# Fitting a nanobody to a LysR substrate-binding domain

The surface this nanobody covers is a patchwork of strands, loops and helices, with hydrophobic side chains lying among charged ones. It belongs to our target, a LysR substrate-binding domain-containing protein from Lactobacillus.

Target sequence: MHPDFDYLFFEDDELALFVASKSPLAKKQQVKLADLAGARFLTLGERTYFEKKIVAACQKAGYEPNFVYQGERIEAILEMVRQQLGIALLMKKSVSDSQLAGLKRLDLAESY

Starting nanobody: EVQLVESGGGVVQPGGSLRLSCAASGFTLSSYDMYWYRQAAGIERELIATIRSDGKRVYVDSVKGRFTISRDNSENTMYLQMNSLRAEDTGLYYCARLGERGGRVSYWGQGTLVTVSS

Co-folded model of the target and the binder:
């Protein structure tokens, strides 16, 4: 780790999957990334470090993710998830409890 | 070669209607999930609607009830019927398709401009 990055990392954060409460996926507590091939992903991304981690995790699971939207505003992404335009891979702590109305946060079975 | 060409944009008063077209060539449009995006000046592009290959239509809340996505398989063309237009609907409208191997939305049209002004 470079010293300057140690102060910027939230090392106790992890990826989670966000789906609409009305989605069949919302009945699960946990999902495997390998079971999400072909899903329509909504995420933060424009070639960021986190985007690269998401792509790498999907590639390790054997597929390329289908990013149908990549933006800079989490609330816009969450609204798209509520309307079932896709599902979101976001860092768990980047979404507050107050933003979870109409949504379900699912743990991922694999570390990423 | 995959190509998408949008048309049907123009200037319209608030409350008016427009129908956008997305003519596809190089692939069968109904075999793919197809998407509409829009981008207002100074704002990030937003996904507003999709018609899935199985025919399911999904919209963001801001256009639900006003916009209708459809397709005509004989013309290999997707449409966006926009009713009850508002000033905030002004922007460039793009149709798009995912690439063959996943990843990002890879096939875009050049966009068609919609201006809603009083």
């Amino acid at each position: 780790m470079h010293p300057d990055f140690d102060y910027l990392f939230f090392e106790d954060d992890e990826l989670a999957l966000f789906v609409a409460s009305k989605s069949p996926l919302a009945k699960k507590q946990q999902v495997k990334l390998a079971d999400l091939a072909g899903a329509r992903f909504l995420t933060l991304g424009e070639r960021t470090y986190f985007e690269k981690k998401i792509v790498a995790a999907c590639q390790k699971a054997g597929y390329e993710p289908n990013f149908v939207y990549q933006g800079e505003r989490i609330e816009a992404i969450l609204e798209m998830v509520r309307q079932q335009l896709g599902i979101a891979l976001l860092m768990k702590k980047s979404v507050s409890d107050s933003q979870l109305a109409g949504l379900k946060r699912l743990d991922l079975a694999e570390s990423y | 070669e995959v190509q998408l060409v949008e048309s049907g944009g123009g200037v319209v008063q608030p409350g008016g209607s427009l129908r956008l077209s997305c003519a596809a060539s190089g692939f069968t449009l109904s075999s793919y999930d197809m998407y509409w995006y829009r981008q207002a000046a100074g704002i990030e592009r937003e996904l507003i609607a999709t018609i899935r290959s199985d025919g399911k239509r999904v919209y963001v809340d801001s256009v639900k009830g006003r916009f209708t996505i459809s397709r005509d398989n004989s013309e290999n063309t997707m449409y966006l019927q926009m009713n009850s237009l508002r000033a905030e609907d002004t922007g460039l409208y793009y149709c798009a398709r995912l690439g063959e191997r996943g990843g990002r939305v890879s096939y875009w049209g050049q966009g068609t401009l919609v201006t809603v002004s009083s």

However plausible they look, all the structures and binding effects here are computed, not measured. Residues are numbered sequentially along each chain, without an antibody numbering scheme. Each step mutates the template, meaning the best nanobody so far.

## Step 1

Does Val58 to Gly, in CDR2, give better affinity than the template has?

Prediction: No, far poorer affinity.

Val58 rests against the target's Leu85, whereas the glycine variant has no reliable bound arrangement. Removing the side chain probably costs a hydrophobic contact and loosens the backbone. We keep the starting template.

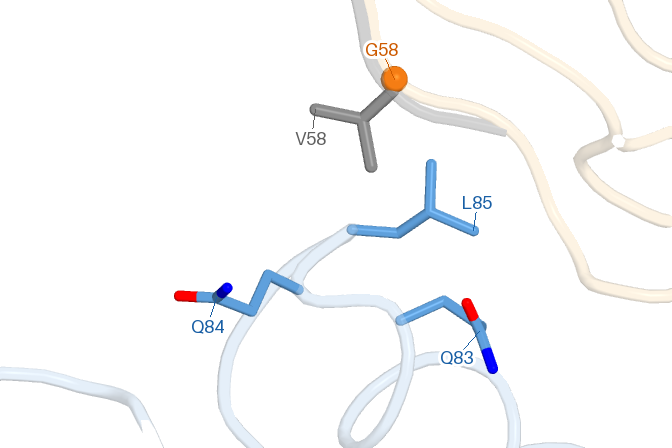
Val58 to Gly, overlaid on the earlier pose, with the old side chain gray, the new residue orange and target Gln83, Gln84 and Leu85 blue. Only one of the repeated predictions is pictured each time, with dashes for its possible hydrogen bonds; the text follows the consensus of the predictions, so the two can differ.

## Step 2

Can you tell whether Val58 to Pro, Leu98 to Gln and Arg104 to Tyr together damage the interface?

Prediction: No damage; they likely benefit binding.

Pro58 touches the target's Gln84 as well as Leu85. In CDR3, Gln98 gives up leucine's packing against target Asn66 and Val68. Arg104 has a salt bridge to target Glu51 and a hydrogen bond to Gln70; tyrosine instead hydrogen-bonds to Glu51 and lies against it, Phe67 and Gln70. We cannot divide the credit from this step alone. All three mutations enter the template.

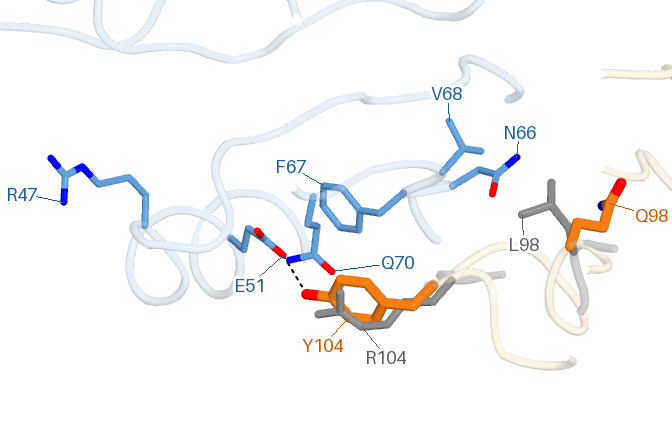
Arg104 to Tyr and Leu98 to Gln, with target Glu51, Asn66, Phe67, Val68 and Gln70.

## Step 3

In short, what should we expect from Pro58 to Val?

Prediction: It is expected to diminish binding greatly.

Proline's fit against target Gln84 and Leu85 gives way to an uncertain placement of the whole binder. This lone reversal shows that proline matters in this template, perhaps because its ring braces the backbone while supplying contact. Pro58 stays.

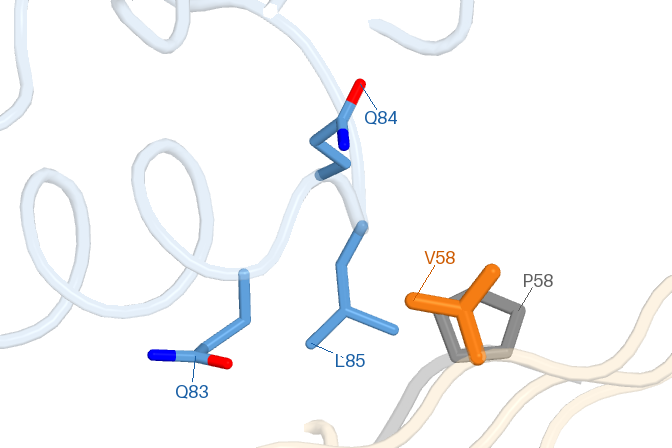
Pro58 to Val, beside target Gln83, Gln84 and Leu85.

## Step 4

What verdict would you give Gln98 to Leu with Gly103 to Arg?

Prediction: Unfavourable; binding goes down sharply.

In the template, Gln98 has no steady partner, while Gly103 hydrogen-bonds, backbone to backbone, with target Pro65 and Phe67. The variant does not dock convincingly. Such a close backbone approach may leave little room for arginine, although neither mutation is isolated. Neither is kept.

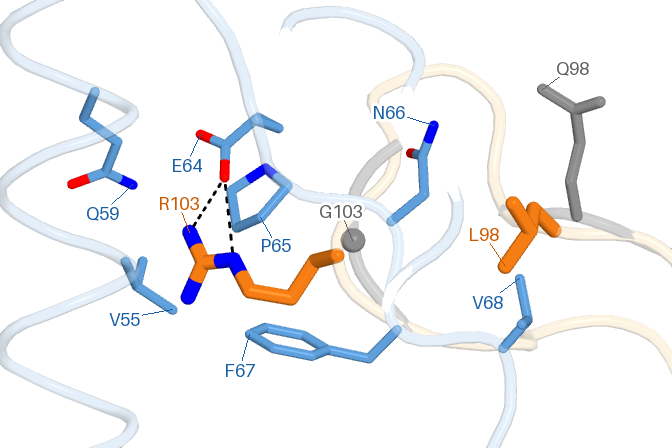
Gly103 to Arg and Gln98 to Leu, near target Glu64 through Val68.

## Step 5

If we made Pro58 to Val, Gly103 to Arg and Tyr104 to Arg, would the binder lose grip?

Prediction: Yes, its grip would loosen greatly.

These mutations touch the packing at target Gln84 and Leu85, the backbone pairing, and tyrosine's contacts around target Glu51. No dependable complex emerges. Val58 and Arg103 have each appeared in an earlier setback, making both suspects. The template stands.

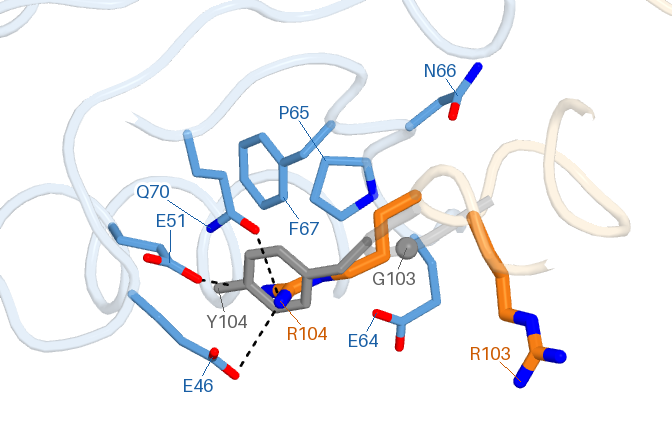
Tyr104 to Arg and Gly103 to Arg, with target Glu51, Pro65, Phe67 and Gln70.

## Step 6

Do Gln98 to Leu and Tyr104 to Arg improve on the template's affinity?

Prediction: Yes, better affinity.

Leu98 regains its packing against target Asn66 and Val68, and Arg104 its salt bridge to Glu51 and hydrogen bond to Gln70. These apparently outweigh losing tyrosine's packing and a backbone hydrogen bond between binder Val105 and target Phe67. Both mutations are kept. The new template differs from the start only by Pro58, isolating proline's predicted benefit.

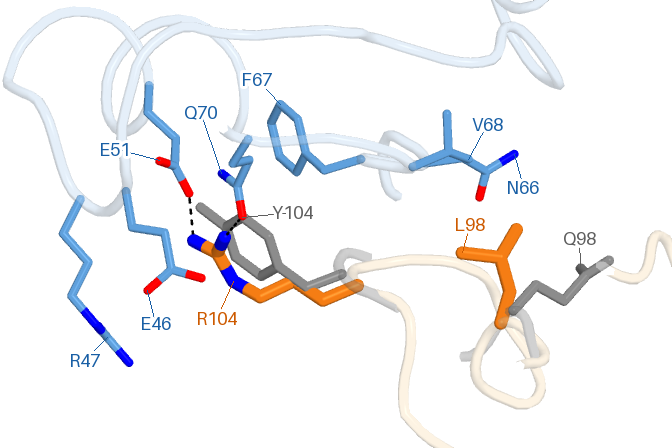
Tyr104 to Arg and Gln98 to Leu, with target Glu51, Asn66, Val68 and Gln70.

## Step 7

Would you say Arg52 to Asp with Gly103 to Ile harms the interface?

Prediction: Yes, binding likely suffers badly.

Binder Arg52 leans on the target's Arg40, positive beside positive, so aspartate looks attractive. Yet the variant finds no trustworthy pose. Branched isoleucine may disrupt the backbone pairing with target Pro65 and Phe67, or Arg52's packing may be missed. We discard both mutations.

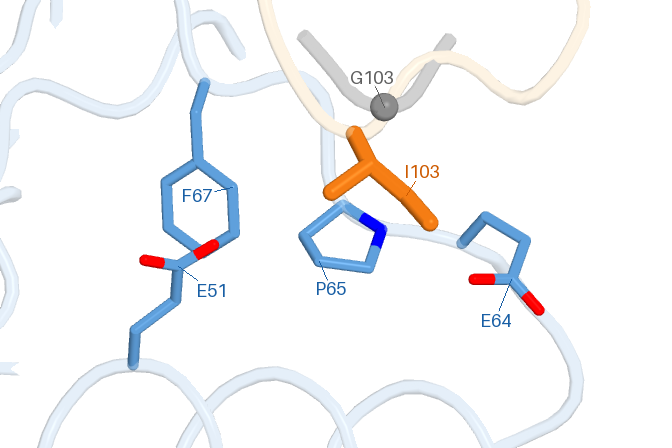
Gly103 to Ile, near target Glu51, Glu64, Pro65 and Phe67.

## Step 8

Briefly, what is the expected effect of Leu98 to Asn?

Prediction: Binding should diminish greatly.

Asparagine hydrogen-bonds to target Asn66, and binder Val105 recovers its backbone bond to target Phe67. But leucine's packing against Asn66 and Val68 disappears. Nonpolar contact seems worth more here than added hydrogen bonds, which also fits the result of replacing Gln98 in step 6. Leu98 remains.

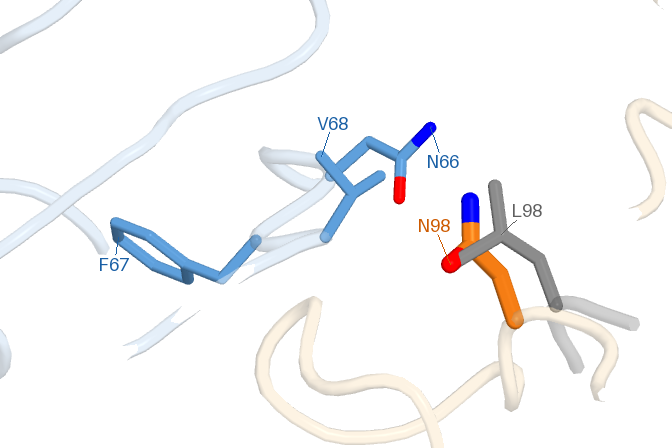
Leu98 to Asn, beside target Asn66, Phe67 and Val68.

## Step 9

How would you judge Pro58 to Tyr?

Prediction: Unfavourable; binding falls steeply.

Proline nestles against target Gln84 and Leu85, but the tyrosine variant cannot be placed with confidence. Glycine, valine and tyrosine all trail proline, suggesting that its shape and rigidity matter more than bulk. We retain it.

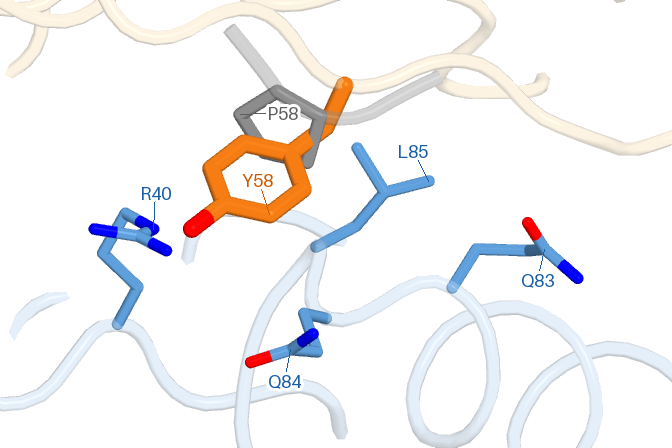
Pro58 to Tyr, with target Arg40, Gln83, Gln84 and Leu85.

## Step 10

Would a variant carrying Arg52 to Lys, Gly103 to Asn and Arg104 to Leu lose its hold?

Prediction: Yes, its hold would be much looser.

The bound geometry is uncertain, so we reason from the template. Lysine keeps a positive charge near target Arg40, asparagine may strain the backbone pairing, and leucine cannot form a salt bridge with target Glu51. Any could contribute, and none is carried forward.

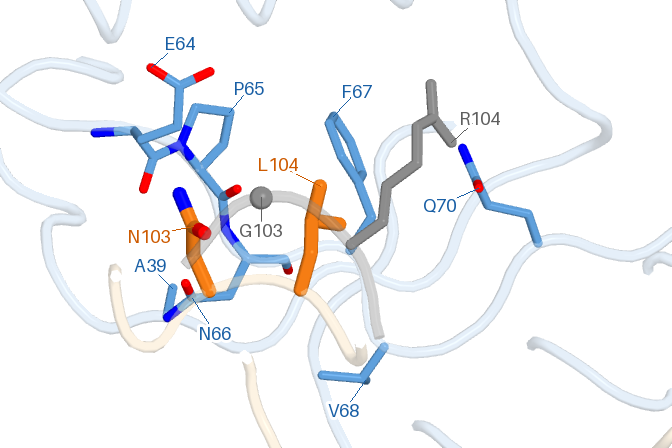
Arg104 to Leu and Gly103 to Asn, overlaid on the earlier pose near target Pro65, Phe67 and Gln70.

## Step 11

Do Gly103 to Lys, Arg104 to Pro and Val105 to Leu raise affinity?

Prediction: No, affinity is far poorer.

In the template, this stretch pairs with the target's backbone and contacts its Glu51, Gln70 and Val68. The variant yields no credible complex. Proline removes both the charge and the backbone NH at 104, and could distort the loop, though its neighbours may share the blame. The template is unchanged.

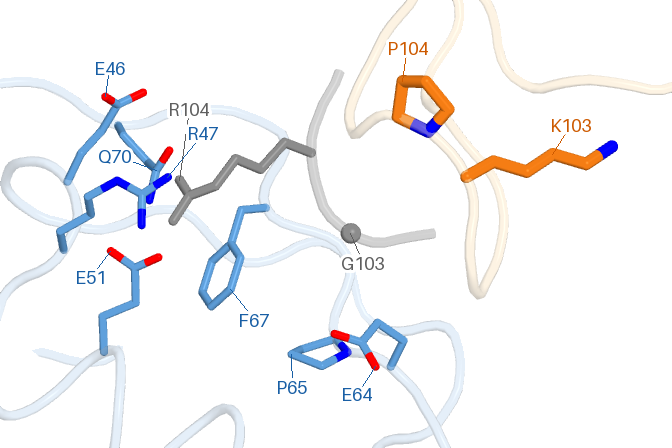
Arg104 to Pro and Gly103 to Lys, superimposed on the earlier pose near target Glu51, Pro65, Phe67 and Gln70.

## Step 12

Is the interface damaged by Asp33 to Ser and Tyr35 to Leu, in CDR1?

Prediction: Yes, binding likely suffers severely.

Asp33 forms a salt bridge with target Arg40, and Tyr35 covers target Val68. Serine lacks the charge and leucine the aromatic ring, and either loss might explain why no clear binding mode appears. We keep the original pair.

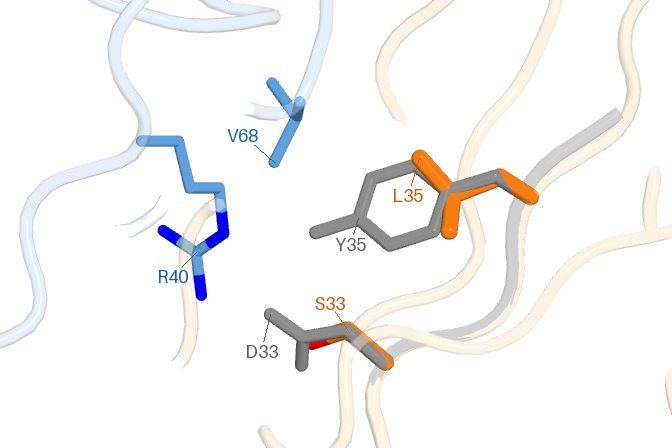
Asp33 to Ser and Tyr35 to Leu, overlaid on the earlier pose beside target Arg40 and Val68.

## Step 13

What effect do you expect from Asp33 to Gln, Arg52 to Tyr and Gly102 to Leu?

Prediction: Binding is expected to drop sharply.

Tyrosine removes a like charge near target Arg40, but glutamine removes Arg40's salt-bridge partner. Leucine adds bulk where Gly102 only grazes target Pro65 and Asn66. With the docking unresolved, the lost salt bridge is just one plausible cause. The template stays.

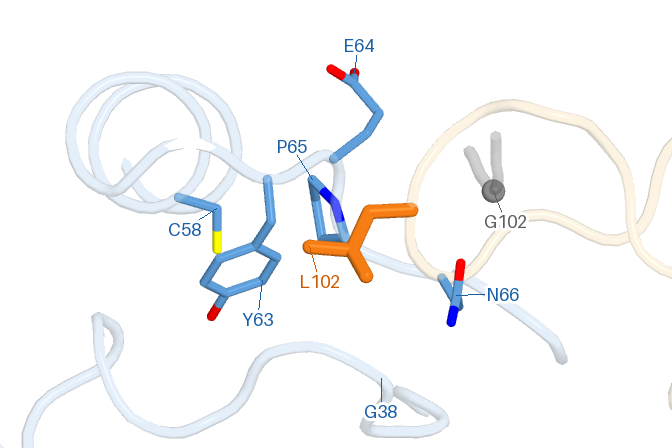
Gly102 to Leu, placed on the earlier pose near target Tyr63, Glu64, Pro65 and Asn66.

## Step 14

What is your verdict on Arg101 to Phe, Gly102 to Ala and Arg104 to Phe?

Prediction: Unfavourable; binding goes far down.

Arg101 and Gly102 merely brush the target's Glu64 to Asn66 stretch, whereas Arg104 bonds to its Glu51 and Gln70. Phenylalanine can make neither bond, unlike tyrosine, whose hydroxyl offers a polar group. That loss or an altered loop shape may explain the lack of a settled pose. We keep none of these.

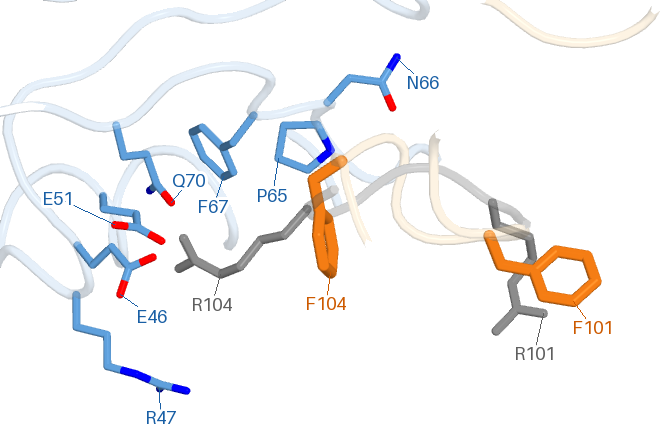
Arg104 to Phe and Arg101 to Phe, overlaid on the earlier pose near target Glu51, Pro65 and Gln70.

## Step 15

If we made Val105 to Ile, would the binder lose grip?

Prediction: No, its grip would tighten.

Both side chains sit against target Val68, so the contacts at this position do not explain the gain. Isoleucine keeps valine's branching and adds a carbon, perhaps filling the space more snugly. Ile105 joins the template.

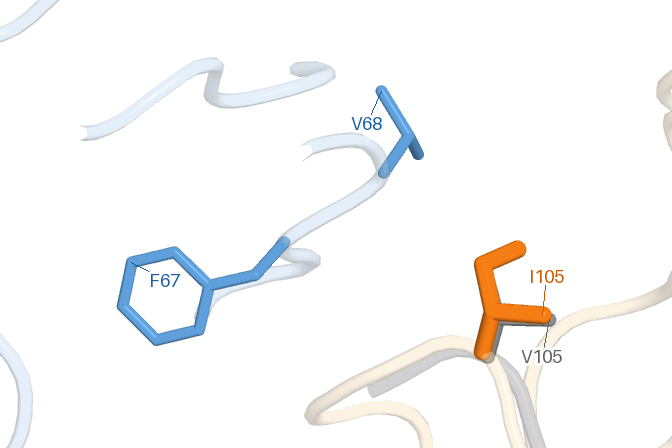
Val105 to Ile, beside target Phe67 and Val68.

## Step 16

Do Leu98 to Ala and Gly103 to Leu give better affinity than the template has?

Prediction: No, much poorer affinity.

Alanine shortens a side chain that now rests on target Asn66, while leucine adds bulk where the backbone meets target Pro65 and Phe67. Either could account for the doubtful placement of this variant. Both are set aside.

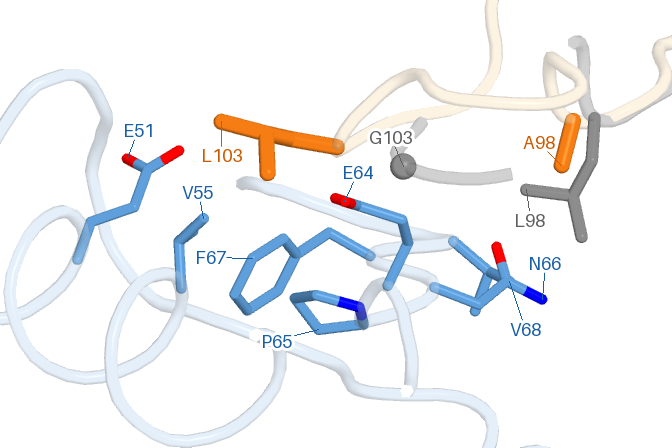
Gly103 to Leu and Leu98 to Ala, near target Pro65, Asn66, Phe67 and Val68.

## What this target wants

The best design carries Val58 to Pro and Val105 to Ile. It is predicted to bind far better than the start, with moderate confidence in the modelled interface.

Final nanobody: EVQLVESGGGVVQPGGSLRLSCAASGFTLSSYDMYWYRQAAGIERELIATIRSDGKRPYVDSVKGRFTISRDNSENTMYLQMNSLRAEDTGLYYCARLGERGGRISYWGQGTLVTVSS

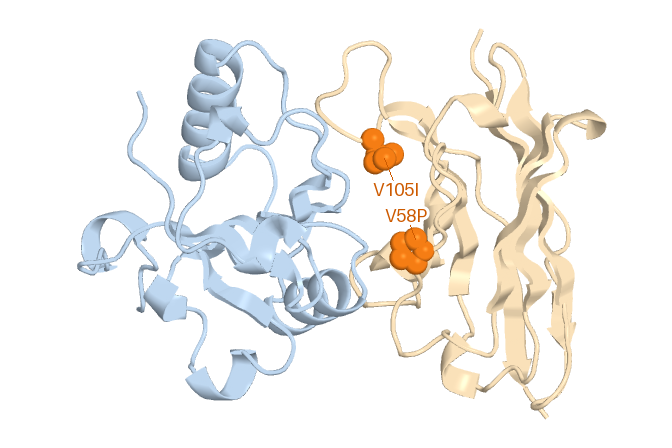
The final complex, with the target pale blue, the binder pale orange and side chains that differ from the start as orange spheres.

The predictions favour proline at binder position 58, against target Gln84 and Leu85, and nonpolar Leu98 and Ile105 over target Asn66 and Val68. Single mutations support all three choices.

Less directly, combined mutations favour keeping the binder's tiny Gly103 for backbone pairing, positive Arg104 for target Glu51 (and, in the final model, Glu46), negative Asp33 for target Arg40, and aromatic Tyr35 for target Val68. The binder's framework also makes contacts, untested here: Tyr37, Glu44, Arg45 and Lys64 supply hydrogen bonds, while Leu47 and Val60 meet target Leu85.

The predictions argue against glycine or a large aromatic at 58, and against trading Leu98's packing for a hydrogen bond. They also discourage any side chain at 103: every variant with one fares far worse, although that position is never mutated alone.